Fitting a nanobody to the edge of a SecB sheet

An exposed protein strand poses an awkward chemical problem. Its backbone offers hydrogen bonds only to a well-aligned partner, while the greasy and charged side chains around it each need suitable company. A nanobody meets such a site, along with a lysine-rich tail, on the preprotein translocase subunit SecB from a Synergistaceae bacterium.

The target sequence: MTKRIVAGNLPLKICSRFFEKTCVSIIPPAGDIGEENGVFLPESFNVAFHIGKVKDMPKCWDCSVSIQSLPRGDNKPLTLEYEVVAGGRFMNEDPAEETDDIILRIQVTASSVLIGMIREHIAAVTSGSPIGTHYIPPIQIAIKDEPKSKEKNAKDSKPKSIRKSTVKNTK

The starting nanobody: QVQLVESGGGLVQPGRSLRLSCAASGYDYDDYNMAWYRQAPGKQRELVASIYVGNITDYADSVKGRFTISRDNGKNTVYLQMNSLKPEDTAVYYCNVPFRNYWGQGTQVTVSS

Every structure and binding effect described here is computed, not measured. Residues are numbered sequentially along each chain, without an antibody numbering scheme, and the binding loops are called CDR1, CDR2 and CDR3. Each variant is compared with the template, the best design so far, and all replacements are in the binder.

Problem: In CDR1, Y29 lies against target G52, K53, V54 and D62 and hydrogen-bonds to D62, while D31 pairs its backbone with that of target K53. What does Y29→F/D31→L do?

Solution: It is expected to reduce affinity, and no reliable bound arrangement emerges. Phenylalanine lacks the hydroxyl for bonding to target D62, a plausible cost, though the leucine could also contribute.

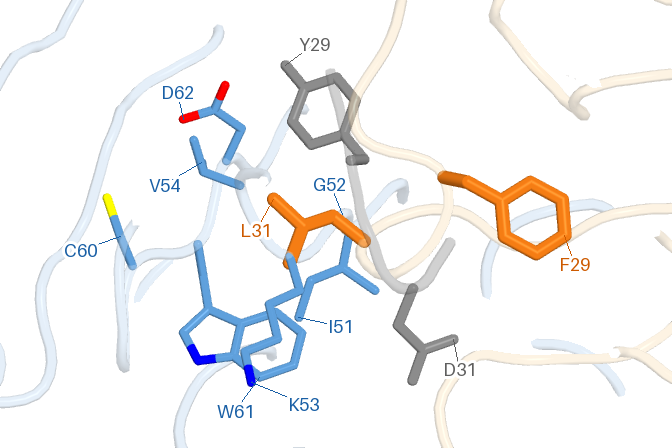
Y29→F/D31→L is overlaid on the template's pose near target K53 and D62, with old side chains gray, new ones orange and target residues blue. Throughout, dashed lines are the polar contacts of just the one model drawn; only those that persist from model to model count as bonds in the text.

Problem: Binder D28 makes a backbone hydrogen bond with target K55, beside Y29 and its contact with target D62. How does D28→W/Y29→R fare?

Solution: The pair is expected to reduce affinity. Its placement is uncertain, but losing an acid and adding a base may suit the target's K53 and K55 poorly.

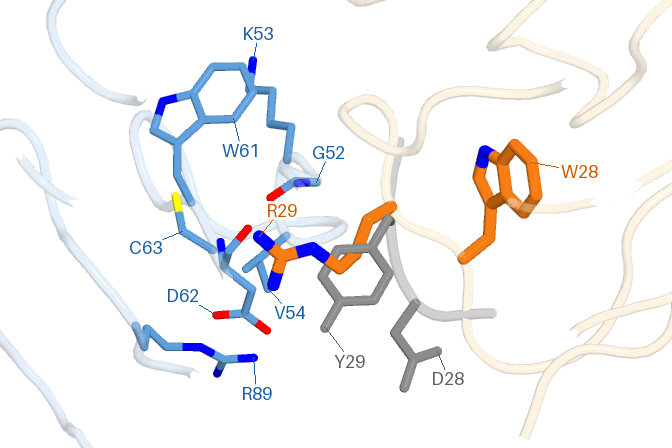
D28→W/Y29→R is laid onto the template's pose beside target K53, D62 and R89.

Problem: D31 bonds to the backbone of target K53, and Y52 in CDR2 rests on target I162. What follows from D31→I/Y52→D?

Solution: Reduced affinity is expected, with no dependable model of the complex. Aspartate is a poor partner for a greasy isoleucine, although the effects of the two replacements cannot be separated.

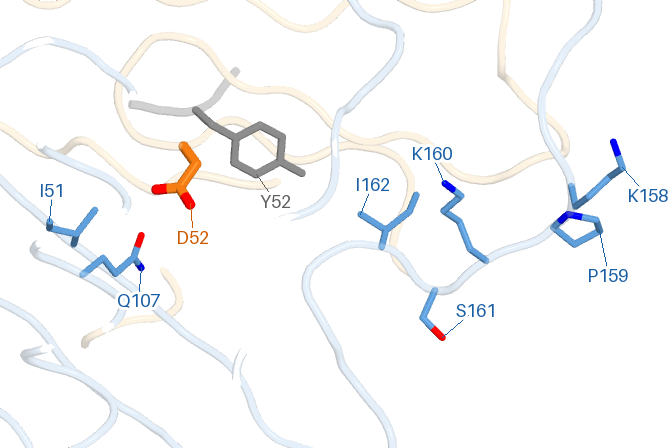
Y52→D appears with target I51, S161 and I162.

Problem: Y29 covers the target strand around K53, whereas binder A35 only grazes target I162. What happens with Y29→Q/A35→I?

Solution: This variant is expected to reduce affinity, and its contacts are unresolved. Glutamine can hydrogen-bond but lacks a broad ring, and isoleucine may crowd the space around position 35.

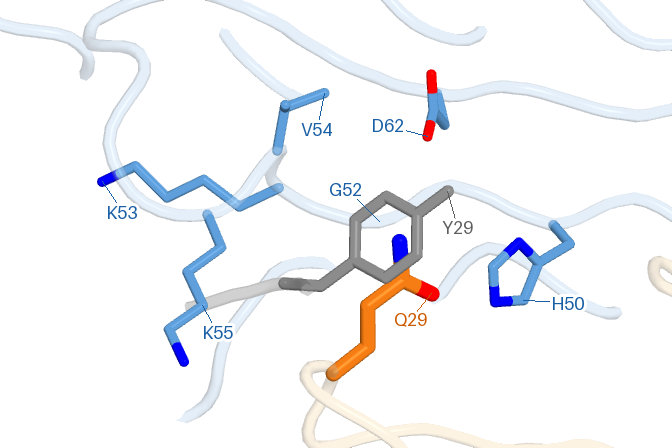
Y29→Q is shown among target G52, K53, V54 and D62.

Problem: M34 in CDR1 makes only glancing contact with target I162. Does M34→A matter?

Solution: It is expected to enhance affinity, and the variant becomes the template. Alanine still just brushes target I162, but F99 in CDR3 gains contact with target I51, G52 and D62. The benefit therefore seems indirect: a smaller side chain may let the neighboring loop settle differently.

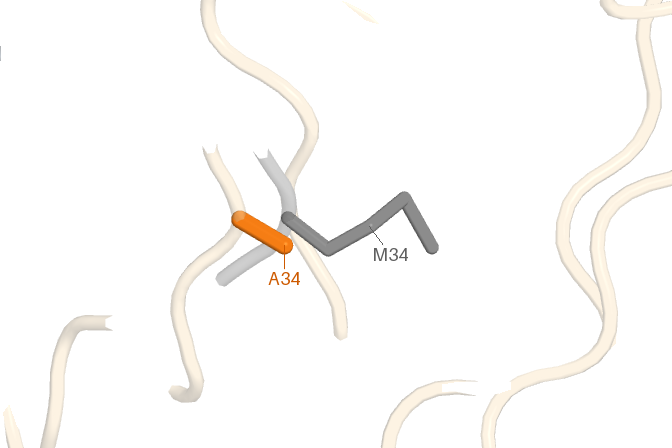
M34→A is shown with no target residue near enough to draw.

Problem: In CDR2, G54 skims target D100, and D58 rests on target P159 near the like charge of target E146. What comes of G54→R/D58→R?

Solution: Together they are expected to reduce affinity sharply, leaving no trustworthy pose. Any attraction to the target's acids appears insufficient. Arginine may be too bulky at either position, or unwelcome beside the tail's lysines.

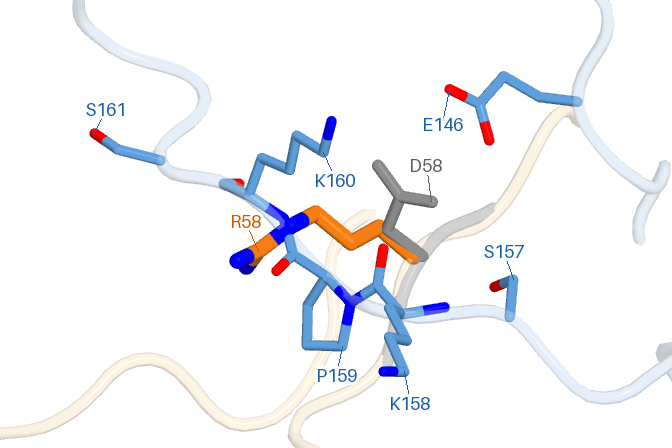
D58→R is superimposed on the template's pose near target E146, K158 and P159.

Problem: What if D58→W alone puts a large ring where the binder's aspartate meets target P159?

Solution: A large reduction in affinity is expected, and the binder cannot be placed with confidence. Aromatic rings often stack well on proline, but this spot may depend on the size or charge of aspartate.

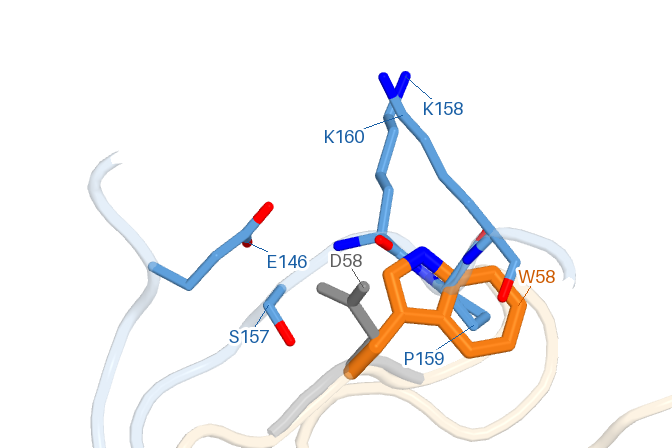
D58→W is overlaid on the template's pose beside target K158, P159 and K160.

Problem: Y29 spans target G52 to V54 and bonds to D62, while binder Y59 lightly touches target S157, K158 and P159. Where does Y29→V/Y59→A lead?

Solution: It is expected to reduce affinity greatly, with no clear binding geometry. Valine lacks tyrosine's reach and hydroxyl, and alanine at 59 might also deprive the nanobody of internal support.

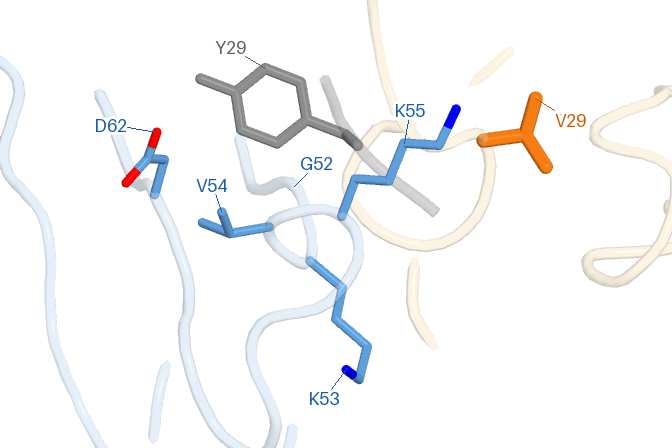
Y29→V is laid onto the template's pose near target K53, V54 and D62.

Problem: D31 leans on target K53 and N55 on target S149, each also pairing backbones with its partner. What is the effect of D31→F/N55→D?

Solution: The combination is expected to reduce affinity, and its pose is unsettled. Either new residue could in principle keep the backbone bond, so the contacts do not explain the loss.

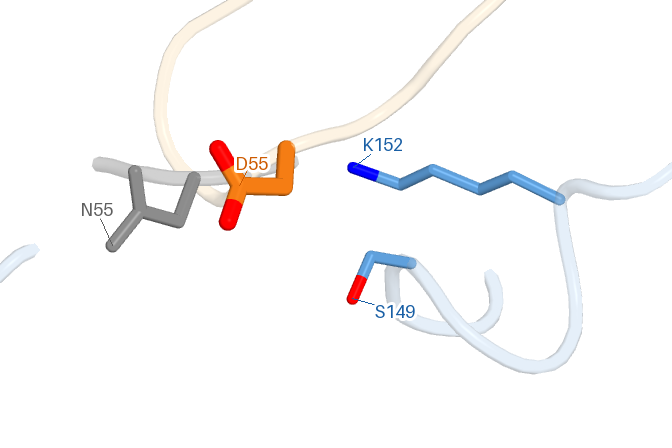
N55→D is shown with target S149 and K152.

Problem: D58 touches target P159, and F99 lies across target H50, I51, G52 and D62. How are the chemically similar residues of D58→E/F99→Y received?

Solution: They are expected to reduce affinity substantially, and no convincing complex results. Glutamate's extra length or tyrosine's added hydroxyl could disturb a close fit.

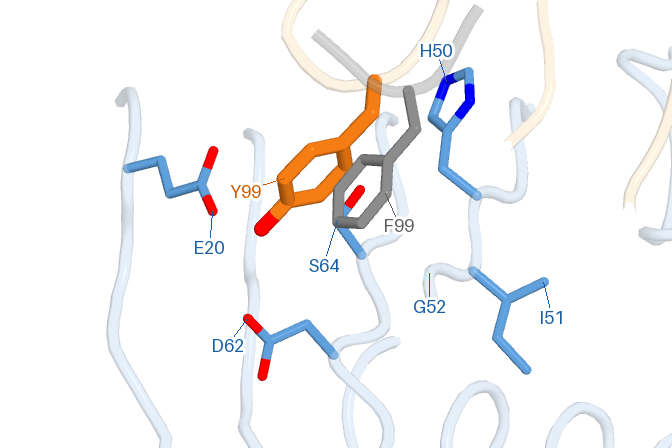
F99→Y appears beside target H50, I51, G52 and D62.

Problem: Binder D58 sits against target P159 and close to acidic E146. What does the small, neutral replacement D58→S bring?

Solution: This change is expected to reduce affinity steeply, and the pose is indeterminate. Removing a possible repulsion is evidently not enough. Aspartate may help shape CDR2 or complement the basic tail, but its contacts establish neither.

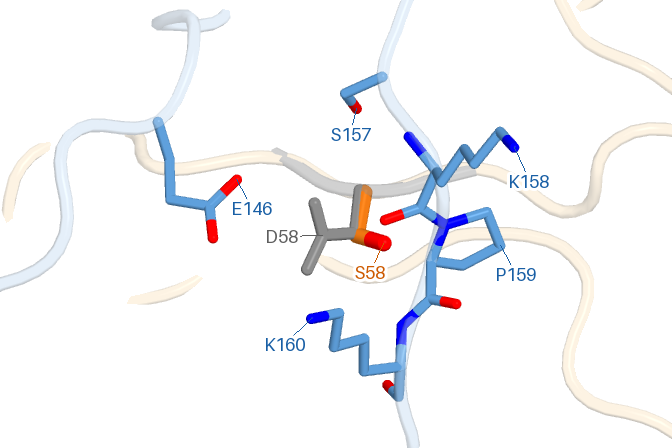
D58→S is superimposed on the template's pose near target E146 and P159.

Problem: D58 and the CDR3 residue P98 meet the target's tail at P159 and I162, respectively. How does D58→H/P98→T compare?

Solution: Greatly reduced affinity is expected, without a reliable pose. That matches the other replacements of D58, although giving up proline's rigidity could add to the cost.

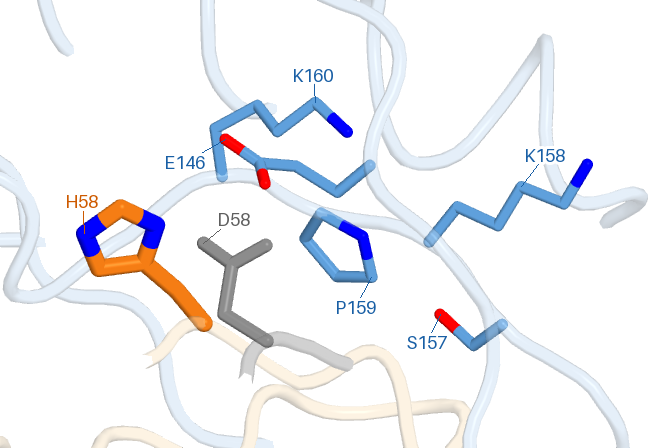
D58→H is shown near target E146, K158 and P159.

Problem: D31 touches target K53 and bonds to its backbone, while F99 covers target H50, I51, G52 and D62. What results from D31→H/F99→L?

Solution: The pair is expected to enhance affinity greatly, and both replacements join M34→A in the template. H31 keeps the backbone bond, and L99 contacts target H50, D62 and C63. The binder shifts: P98 moves from target I162 to H50, I56 pulls back from target E146, and D58 leaves target P159. Leucine may fit the sheet more easily, or removing the charge at 31 may help, but neither can take sole credit.

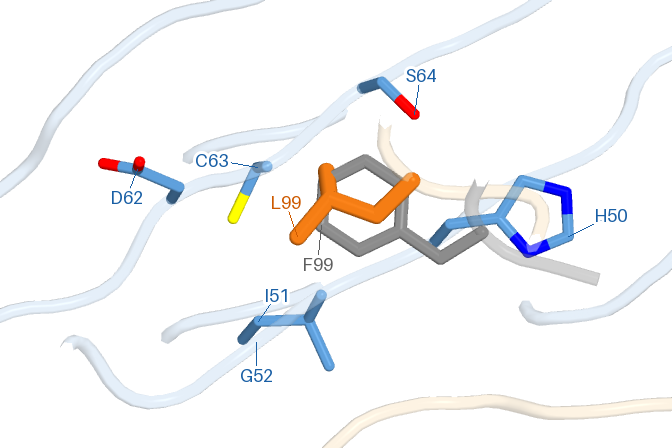
F99→L appears with target H50, D62 and C63.

Problem: In this template, D30 pairs with the backbone of target K53, and Y52 lies against target R163. What does D30→E/Y52→L change?

Solution: It is expected to reduce affinity markedly, and the new contacts cannot be assigned. Leucine lacks the flat aromatic face that suits arginine, and glutamate might alter the turn of CDR1.

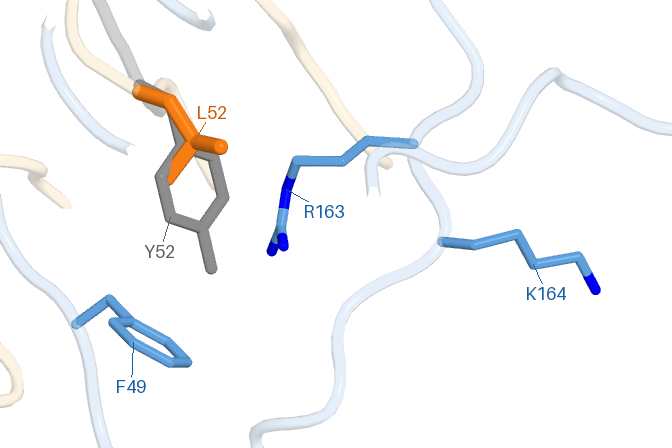
Y52→L is shown beside target F49, R163 and K164.

Problem: Binder N33 only brushes target F49, H50 and I51. What happens with N33→K?

Solution: This single replacement is expected to reduce affinity strongly. No pose is secure, but a long, charged side chain probably fits badly beside this largely nonpolar stretch. Light contact need not mean spare room.

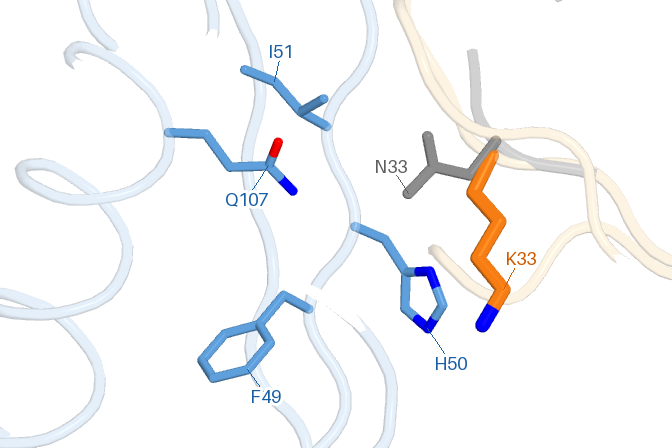
N33→K is overlaid on the template's pose near target F49, H50 and I51.

Problem: Y29 still lies over target G52, K53 and V54 and bonds to D62. What does Y29→L do on its own?

Solution: Affinity is expected to be much reduced, with the binder's position left uncertain. This variant isolates position 29 and suggests that greasiness alone is inadequate. Tyrosine's combination of ring and hydroxyl would account for every result there.

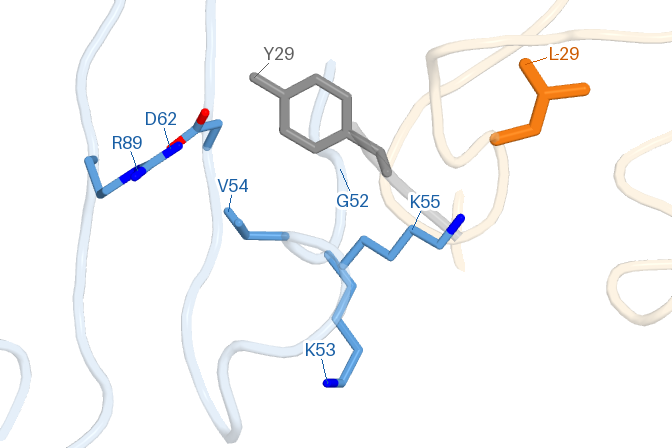
Y29→L is laid onto the template's pose beside target G52, K53, V54 and D62.

Problem: H31 holds the backbone bond to target K53, and I56 in CDR2 just reaches target P147. How does H31→Y/I56→W fare?

Solution: It is expected to enhance affinity, and both replacements are kept. Y31 retains the backbone bond and adds contact with target W61, while W56 rests on target E146. The pose shifts, bringing binder L47 onto target P159 and binder S50 and P98 onto target I162, as V53 loses target W61. The larger rings probably fill out the interface, though their separate contributions are unknown.

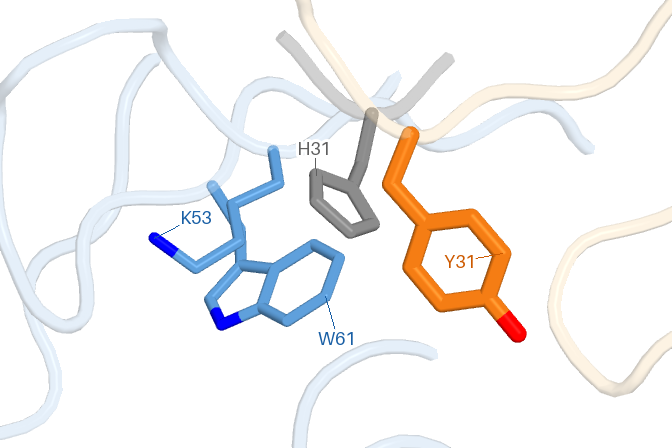
H31→Y is shown with target K53 and W61.

That variant is the best design overall. It carries D31→Y/M34→A/I56→W/F99→L relative to the start, a set expected to enhance affinity greatly, and its interface is modelled with confidence.

The final sequence: QVQLVESGGGLVQPGRSLRLSCAASGYDYDYYNAAWYRQAPGKQRELVASIYVGNWTDYADSVKGRFTISRDNGKNTVYLQMNSLKPEDTAVYYCNVPLRNYWGQGTQVTVSS

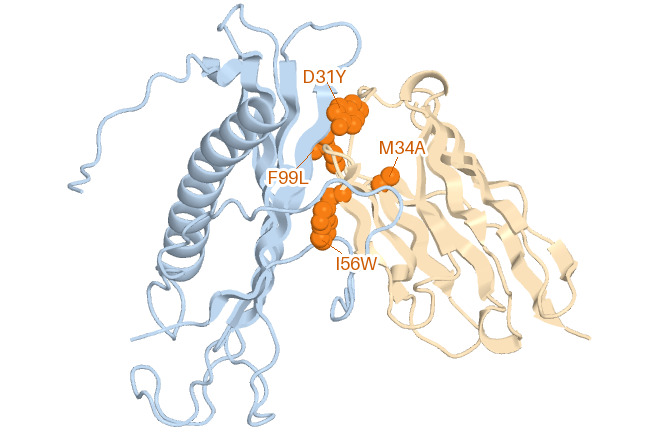
The whole final complex has the target in pale blue, the binder in pale orange and the side chains that differ from the start as orange spheres.

The predictions favor a binder whose CDR1 runs along the target's strand, with D28, D30 and Y31 bonding to the backbone at target K55 and K53. Position 29 calls for tyrosine, which covers the strand and bonds to target D62. At 31, histidine and tyrosine appear in improved designs and purely nonpolar residues do not, though all come with a second replacement. A small alanine is preferred to methionine at 34.

In CDR3, the favored design sets P98 and a medium-sized nonpolar L99 against target H50, while R100 forms salt bridges with target E20 and D62. The target's tail, from P159 to R163, lies along binder Y37, L47, S50 and Y52, with both tyrosines hydrogen-bonding to its backbone. Position 56 has room for a large ring beside target E146.

The predictions argue against lysine at 33, against giving up Y29 and, less directly, against losing the ring at 52. They also favor keeping aspartate at 58: despite the like charge nearby, every variant that replaces it is expected to bind far more weakly, although all of those precede the shifts in pose.